The target is a winged helix-turn-helix domain-containing protein from Bacillota.

Target sequence: MTINIMKKVVEVNGKEVQFTKKEYEIIELLATHPKQVFSKEQIFEMLWGLDSESTINTITEHIRRIRGKFSSRHFKFDFIKTVWGIGYKWQ

Starting minibinder, the first template: SVDDMTEEEQKAFLRDQFEENPLLFGLFLAIVSSASADVRVAAAKRLLIELRKAAEYDGILEGDPDDQDWREFMAKKRILKRFLRKAKREQ

Computed backbone of the complex, before any changes:
């Protein structure tokens, strides 16, 4: 899997996988800090901002959509790990 | 499924699930390592409470039952209830 930061795309076996802007931003954040656990609050503050009308629950929804897109491409490996009660990390 | 796992496989699964959350991991270690059945009962009861709190924080309880995090939550819950019942019999 390759993340092209200049194009803001994710490629798998040379094929682009389509993510929304926010989905890509989450992938980029986690993948560029692969040992760091980010809480939902941290992800929300960094990518949505404190004055957004969305809530931190939108993070859970976005993670599910990202995982669903990888699964629909027949990936067996889950690149995002849930660290229970804390947040998410890239793996 | 949980029914097909040996006790050692169940412990390994729980270790992987909890090892990055210090509170949950400490409770897990008490469940699997304490010589005191009273300690194992108390730790299992507390860990079930903390697991539910973590599931609420992660947005799992209202999620899609086909979701990986939901399936893992249900597996953790079932295994912890088994360890709780075992520890209670040893009191």

All structures and binding changes here are computed, not measured, and reflect how a prediction model rates each variant's interface.

## Design 1

Q: Binder E20 forms salt bridges with target K81 and K89 and rests on V83. Binder D69 pairs with target R67, hydrogen-bonds to T82 and touches W84. True or false: E20V/D69N weakens predicted binding.

A: True. The model cannot place this binder reliably. Lost polar contacts may be responsible, but the two replacements cannot be separated.

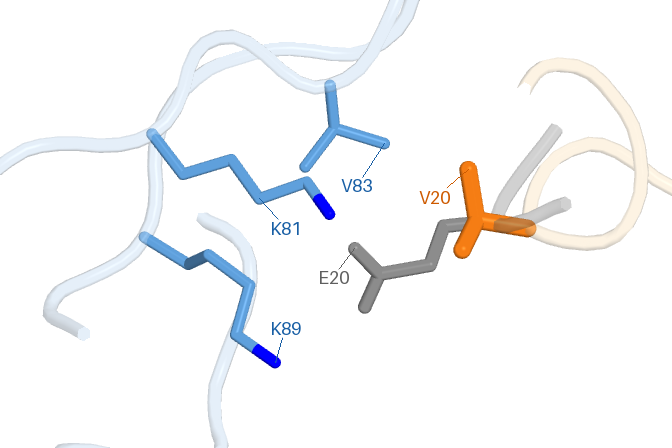
E20V near target K81, V83 and K89, with the old side chain gray, the new one orange and target residues blue. These views use one predicted model apiece and draw its polar contacts as dashes; some don't hold up in repeat predictions, and the text doesn't count them.

## Design 2

Q: The backbone of binder loop residue G59 hydrogen-bonds to target R64, and binder D69 pairs with R67. Is G59S/D69R likely to gain or lose affinity?

A: It is predicted to lose affinity, and no dependable complex emerges. An arginine facing target R67 probably replaces attraction with repulsion, though G59S may contribute.

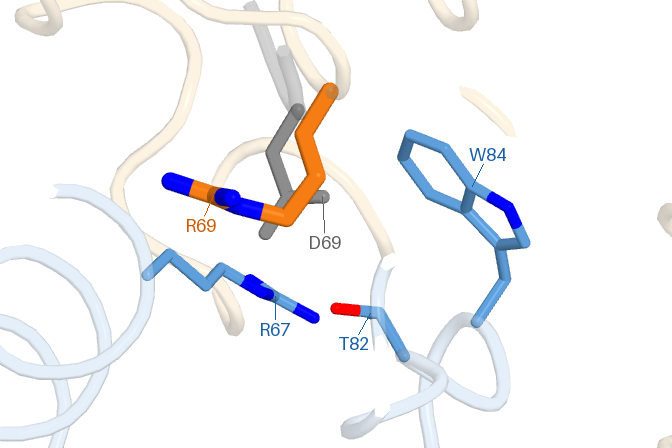
D69R near target R67, T82 and W84.

## Design 3

Q: Binder E20 pairs with target K81 and K89, while K76, in the binder's fourth helix, lies against target W84. What does E20Q/K76R do to predicted affinity?

A: It leaves it about unchanged. Q20 keeps only the contact with target V83, and R76 still meets W84. The lost salt bridges seem dispensable, perhaps because binder Q17 gains hydrogen bonds to the target backbone.

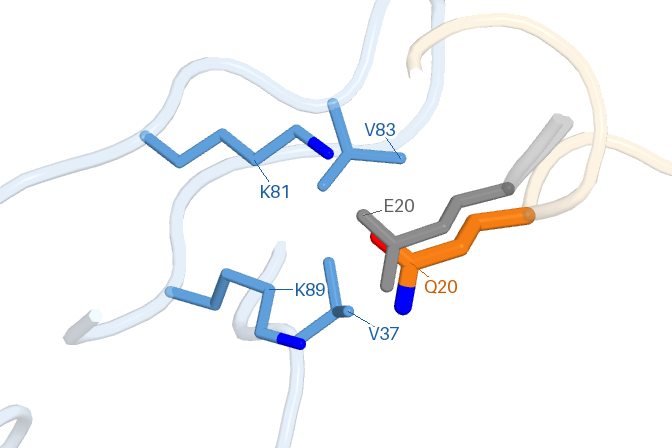
E20Q near target V37, K81, V83 and K89.

## Design 4

Q: Binder E72 grazes target W84, and binder K76 rests on it. True or false: E72L/K76Y weakens predicted binding.

A: False; it barely shifts. L72 remains peripheral, and Y76 adds a hydrogen bond to W84. That gain may be offset as binder D16 loses its salt bridge to target K81 and binder Q17 its bond to W84.

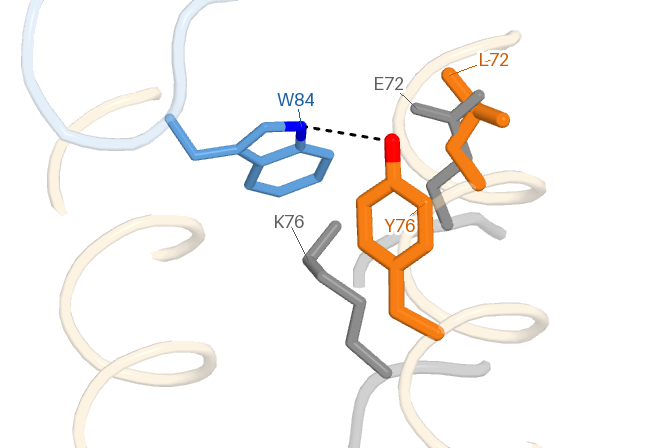
K76Y and E72L near target W84.

## Design 5

Q: Binder I60, in a loop, leans on target W84. Is I60W likely to gain or lose affinity?

A: Likely neither; predicted affinity holds. The larger ring only brushes target T60 and W84, suggesting that close packing here matters little.

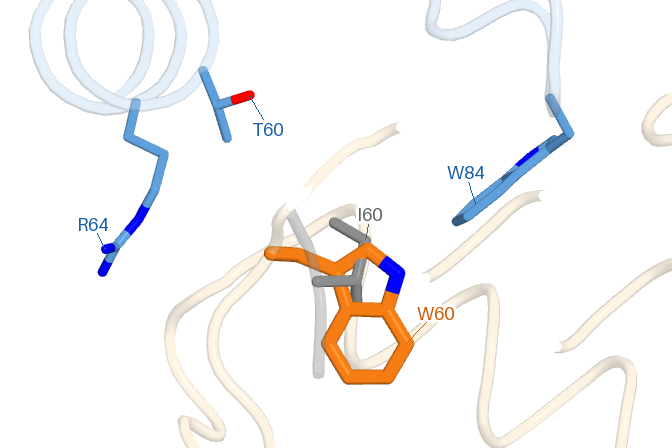
I60W near target T60, R64 and W84.

## Design 6

Q: Binder G59 bonds to target R64 through its backbone, and binder E72 skims W84. What does G59H/E72D do to predicted affinity?

A: Very little. H59 touches and hydrogen-bonds to target N57 instead, while D72 has no lasting contact. The loop apparently trades one partner for another.

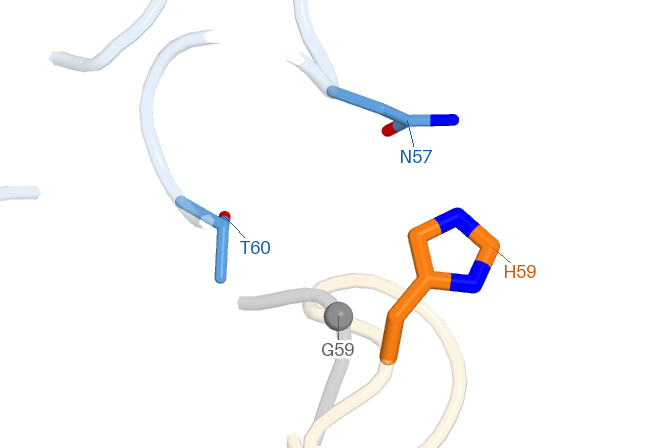
G59H near target N57 and T60.

## Design 7

Q: In the binder's third helix, Y57 nestles among target K40, E41, G85 and I86, with hydrogen bonds to all but G85. Its neighbor D58 hydrogen-bonds to target T60 and G85. True or false: Y57W/D58E weakens predicted binding.

A: True, and the binder's placement becomes uncertain. Tryptophan is bulkier and lacks tyrosine's hydroxyl, so it may fit poorly, but D58E could share the blame.

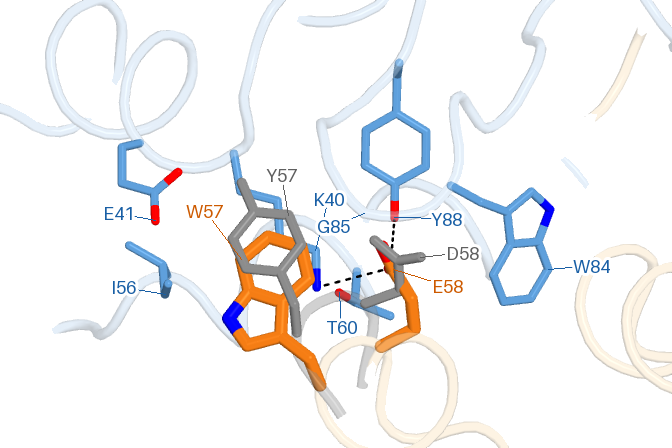
Y57W and D58E near target K40, E41, I56, T60, W84, G85 and Y88.

## Design 8

Q: Binder K76 lays its flexible, charged side chain against target W84. Is K76I likely to gain or lose affinity?

A: A large gain is predicted, and this design becomes the template. I76 still meets W84, while binder Y57, D58 and L61 gain packing on target I56, W84 and R64, respectively. Binder I60 and D69 ease off W84. A compact, nonpolar side chain probably suits the indole ring and helps the interface settle.

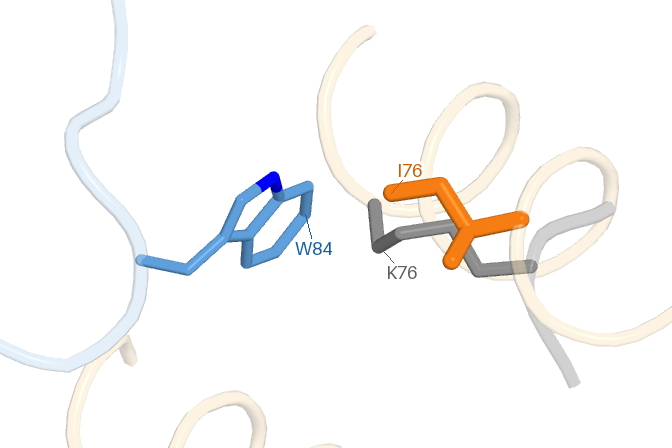
K76I near target W84.

## Design 9

Q: Binder E20 now touches target V37, V83 and K89 and retains its salt bridges to K81 and K89. Binder D67 grazes target R64. What does E20V/D67E do to predicted affinity?

A: It lowers it sharply. V20 keeps only V83, and E67 makes no lasting contact. Valine cannot offer the nearby lysines a polar partner, which may explain why both designs containing it suffer, though neither tests it alone.

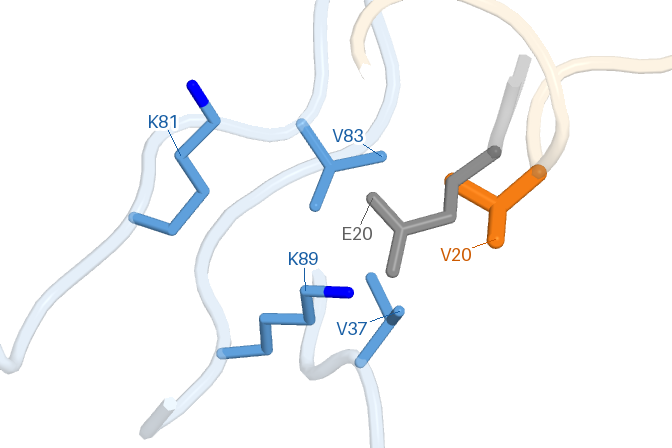
E20V near target V37, K81, V83 and K89.

## Design 10

Q: Binder Y57 fits against target K40, I56, G85 and I86 and hydrogen-bonds to K40 and E41. Binder L61 rests on target R64. True or false: Y57A/L61D weakens predicted binding.

A: True. A57 scarcely reaches target K40 and N57, and D61 only brushes R64. Binder D58 gains a salt bridge to K40, but this apparently cannot make up for the missing nonpolar surface.

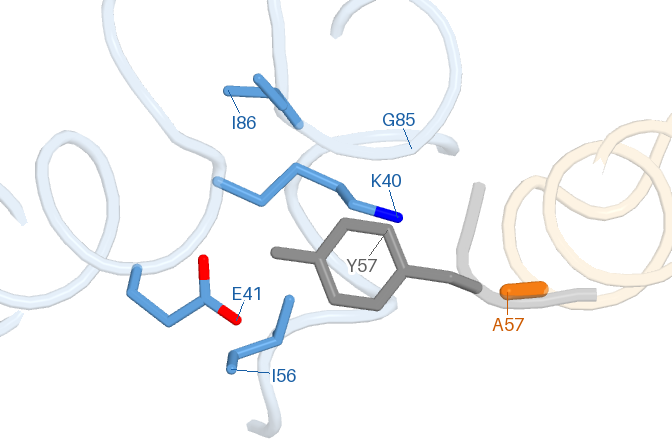
Y57A near target K40, E41, I56, G85 and I86.

## Design 11

Q: Binder L24, in the second helix, lightly touches target W84, while binder Y57 sits between K40 and I86. Is L24R/Y57R likely to gain or lose affinity?

A: A large loss is predicted, with no reliable docking. Arginine may be unwelcome beside target K40 and the nonpolar I56 and I86, although L24R could also disturb the binder's fold.

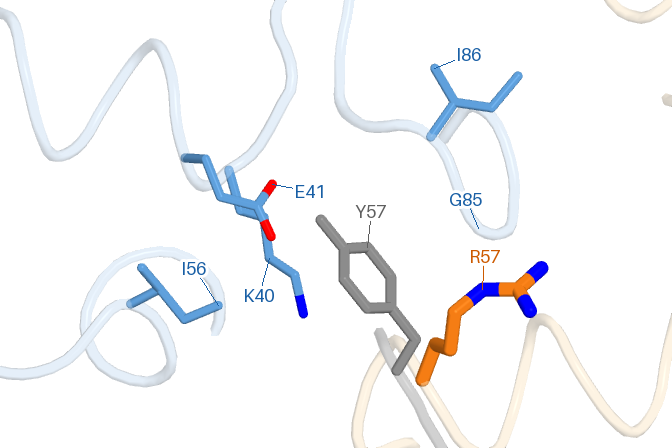
Y57R near target K40, E41, I56, G85 and I86.

## Design 12

Q: Binder E20 bridges target K81 and K89, and the small A54, in the binder's third helix, abuts target W84. What does E20Y/A54Q do to predicted affinity?

A: It lowers it greatly. Y20 packs against target V37, V83 and K89 without bonding to the lysines. Q54 meets target G85 instead of W84, and binder Y57 loses target I86. Crowding at position 54 is a plausible cause, though not an isolated one.

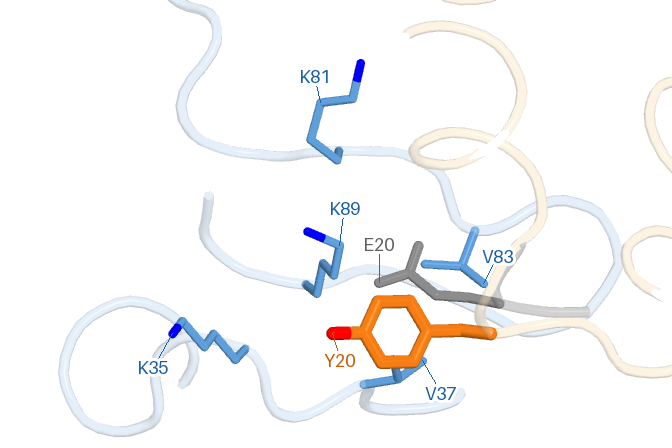
E20Y near target K35, V37, K81, V83 and K89.

## Design 13

Q: Binder E20 lies on target V37 and V83 and pairs with K81 and K89, while binder L61 leans on R64. True or false: E20N/L61F weakens predicted binding.

A: False; predicted binding strengthens, and both replacements enter the template. N20 keeps both valine contacts and hydrogen-bonds to K89, so a neutral polar group seems sufficient. F61 stays on R64, where an aromatic ring may suit the positive charge. Neither replacement can take sole credit.

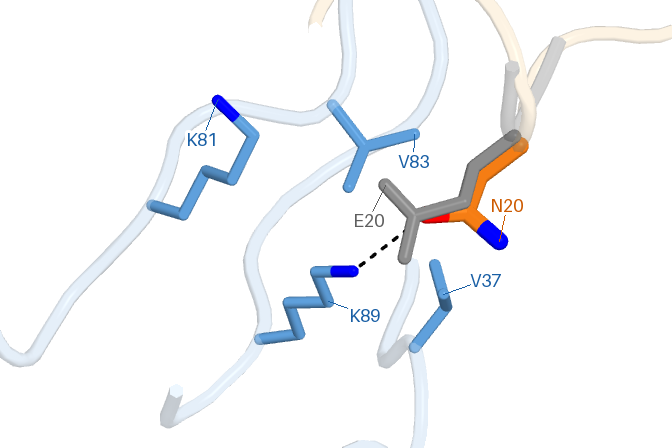
E20N near target V37, K81, V83 and K89.

## Design 14

Q: Binder F73, in the fourth helix, sits against target W84. Is F73Y likely to gain or lose affinity?

A: Likely neither, according to the prediction. Y73 preserves the ring contact, and its hydroxyl finds no target partner, which probably explains the similar result.

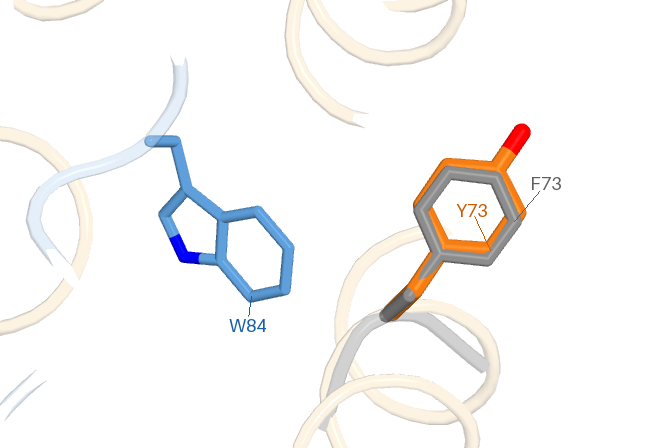
F73Y near target W84.

## Design 15

Q: Binder D69 forms a salt bridge with target R67 and both touches and hydrogen-bonds to T82. What does D69E do to predicted affinity?

A: It lowers it. E69 keeps those interactions and even adds a hydrogen bond to target Y88, so the contacts do not explain the loss. Aspartate's shorter reach may simply fit better.

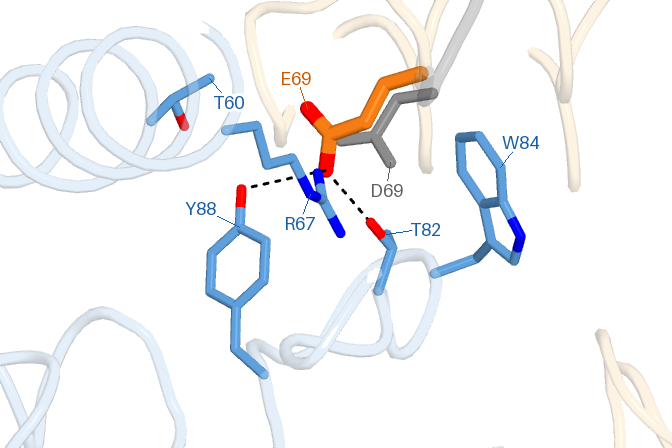
D69E near target T60, R67, T82, W84 and Y88.

## Design 16

Q: Q17, in the binder's first helix, hydrogen-bonds to target W84. True or false: Q17F weakens predicted binding.

A: True, by a wide margin, and no convincing complex forms in the model. Phenylalanine cannot make that bond, but design 4 loses it without an overall penalty, so the ring's bulk may matter too.

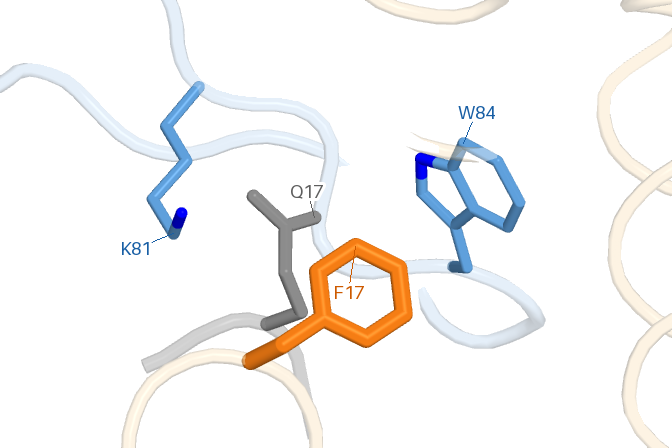
Q17F near target K81 and W84.

## Design 17

Q: Binder A54 and I76 both press on target W84. Is A54M/I76A likely to gain or lose affinity?

A: It is predicted to lose a great deal. M54 reaches W84 and G85, but A76 falls out of contact. Binder D58 also leaves W84, and binder Y57 leaves G85. Removing the helpful isoleucine probably hurts, and methionine may crowd its neighbors.

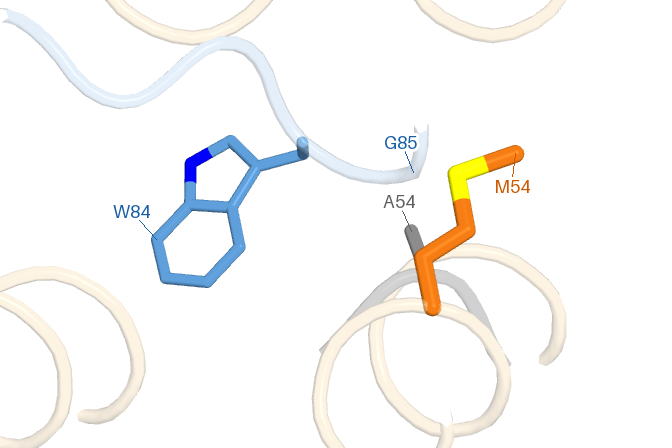
A54M near target W84 and G85.

## Design 18

Q: Binder V39, in the third helix, has no lasting target contact. Binder D58 touches target W84 and hydrogen-bonds to G85 and, through its own backbone, to K40 and T60. What does V39E/D58M do to predicted affinity?

A: It raises it, and both replacements are kept. M58 gives up the G85 bond, retains its backbone bonds and spreads across target K40, W84, G85, G87 and Y88. E39 remains out of contact, so methionine's nonpolar packing is the likelier cause, though it is not tested alone.

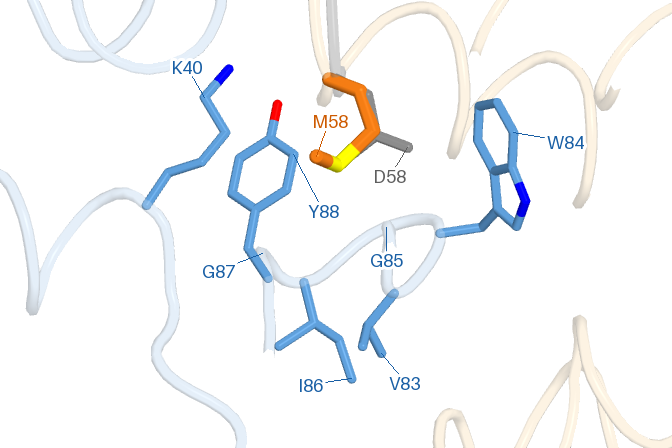
D58M near target K40, V83, W84, G85, I86, G87 and Y88.

## What the predictions favor

Design 18 is the best overall. It carries E20N/V39E/D58M/L61F/K76I and is predicted to bind far better than the starting minibinder, with a confidently modelled interface.

Final sequence: SVDDMTEEEQKAFLRDQFENNPLLFGLFLAIVSSASADERVAAAKRLLIELRKAAEYMGIFEGDPDDQDWREFMAIKRILKRFLRKAKREQ

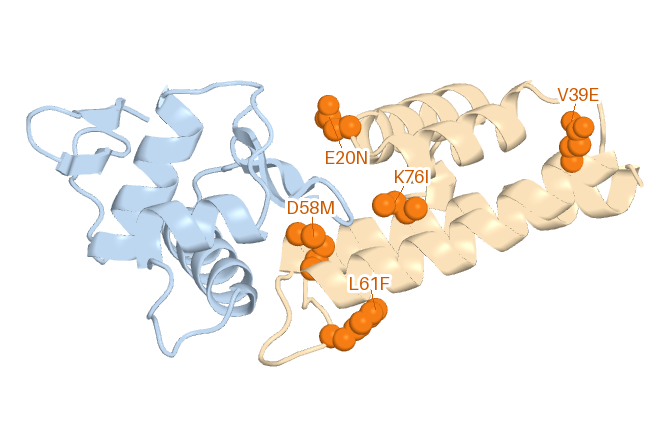
The final complex, with the target pale blue, the binder pale orange and side chains that differ from the start as orange spheres.

The predictions favor a largely nonpolar cradle for target W84, formed by binder L24, A54, M58, I60, F73 and I76. Isoleucine at 76 is the clearest single gain, while position 73 accepts phenylalanine or tyrosine. Beside this cradle, binder Y57 supplies a ring for target K40, G85 and I86 and a hydrogen bond to E41, and M58 extends the packing to G87 and Y88.

Around the edge, the model prefers specific polar partners: glutamine at binder 17 for target W84, aspartate at 69 for R67 and T82, and a polar residue such as asparagine at 20 for K89. Binder positions 59, 60 and 72 appear more forgiving.

The clearest replacements to avoid are Q17F and D69E, each unfavorable alone. Paired replacements also argue, less firmly, against replacing Y57, enlarging A54, shrinking I76, putting valine or tyrosine at 20, or removing the negative charge at 69.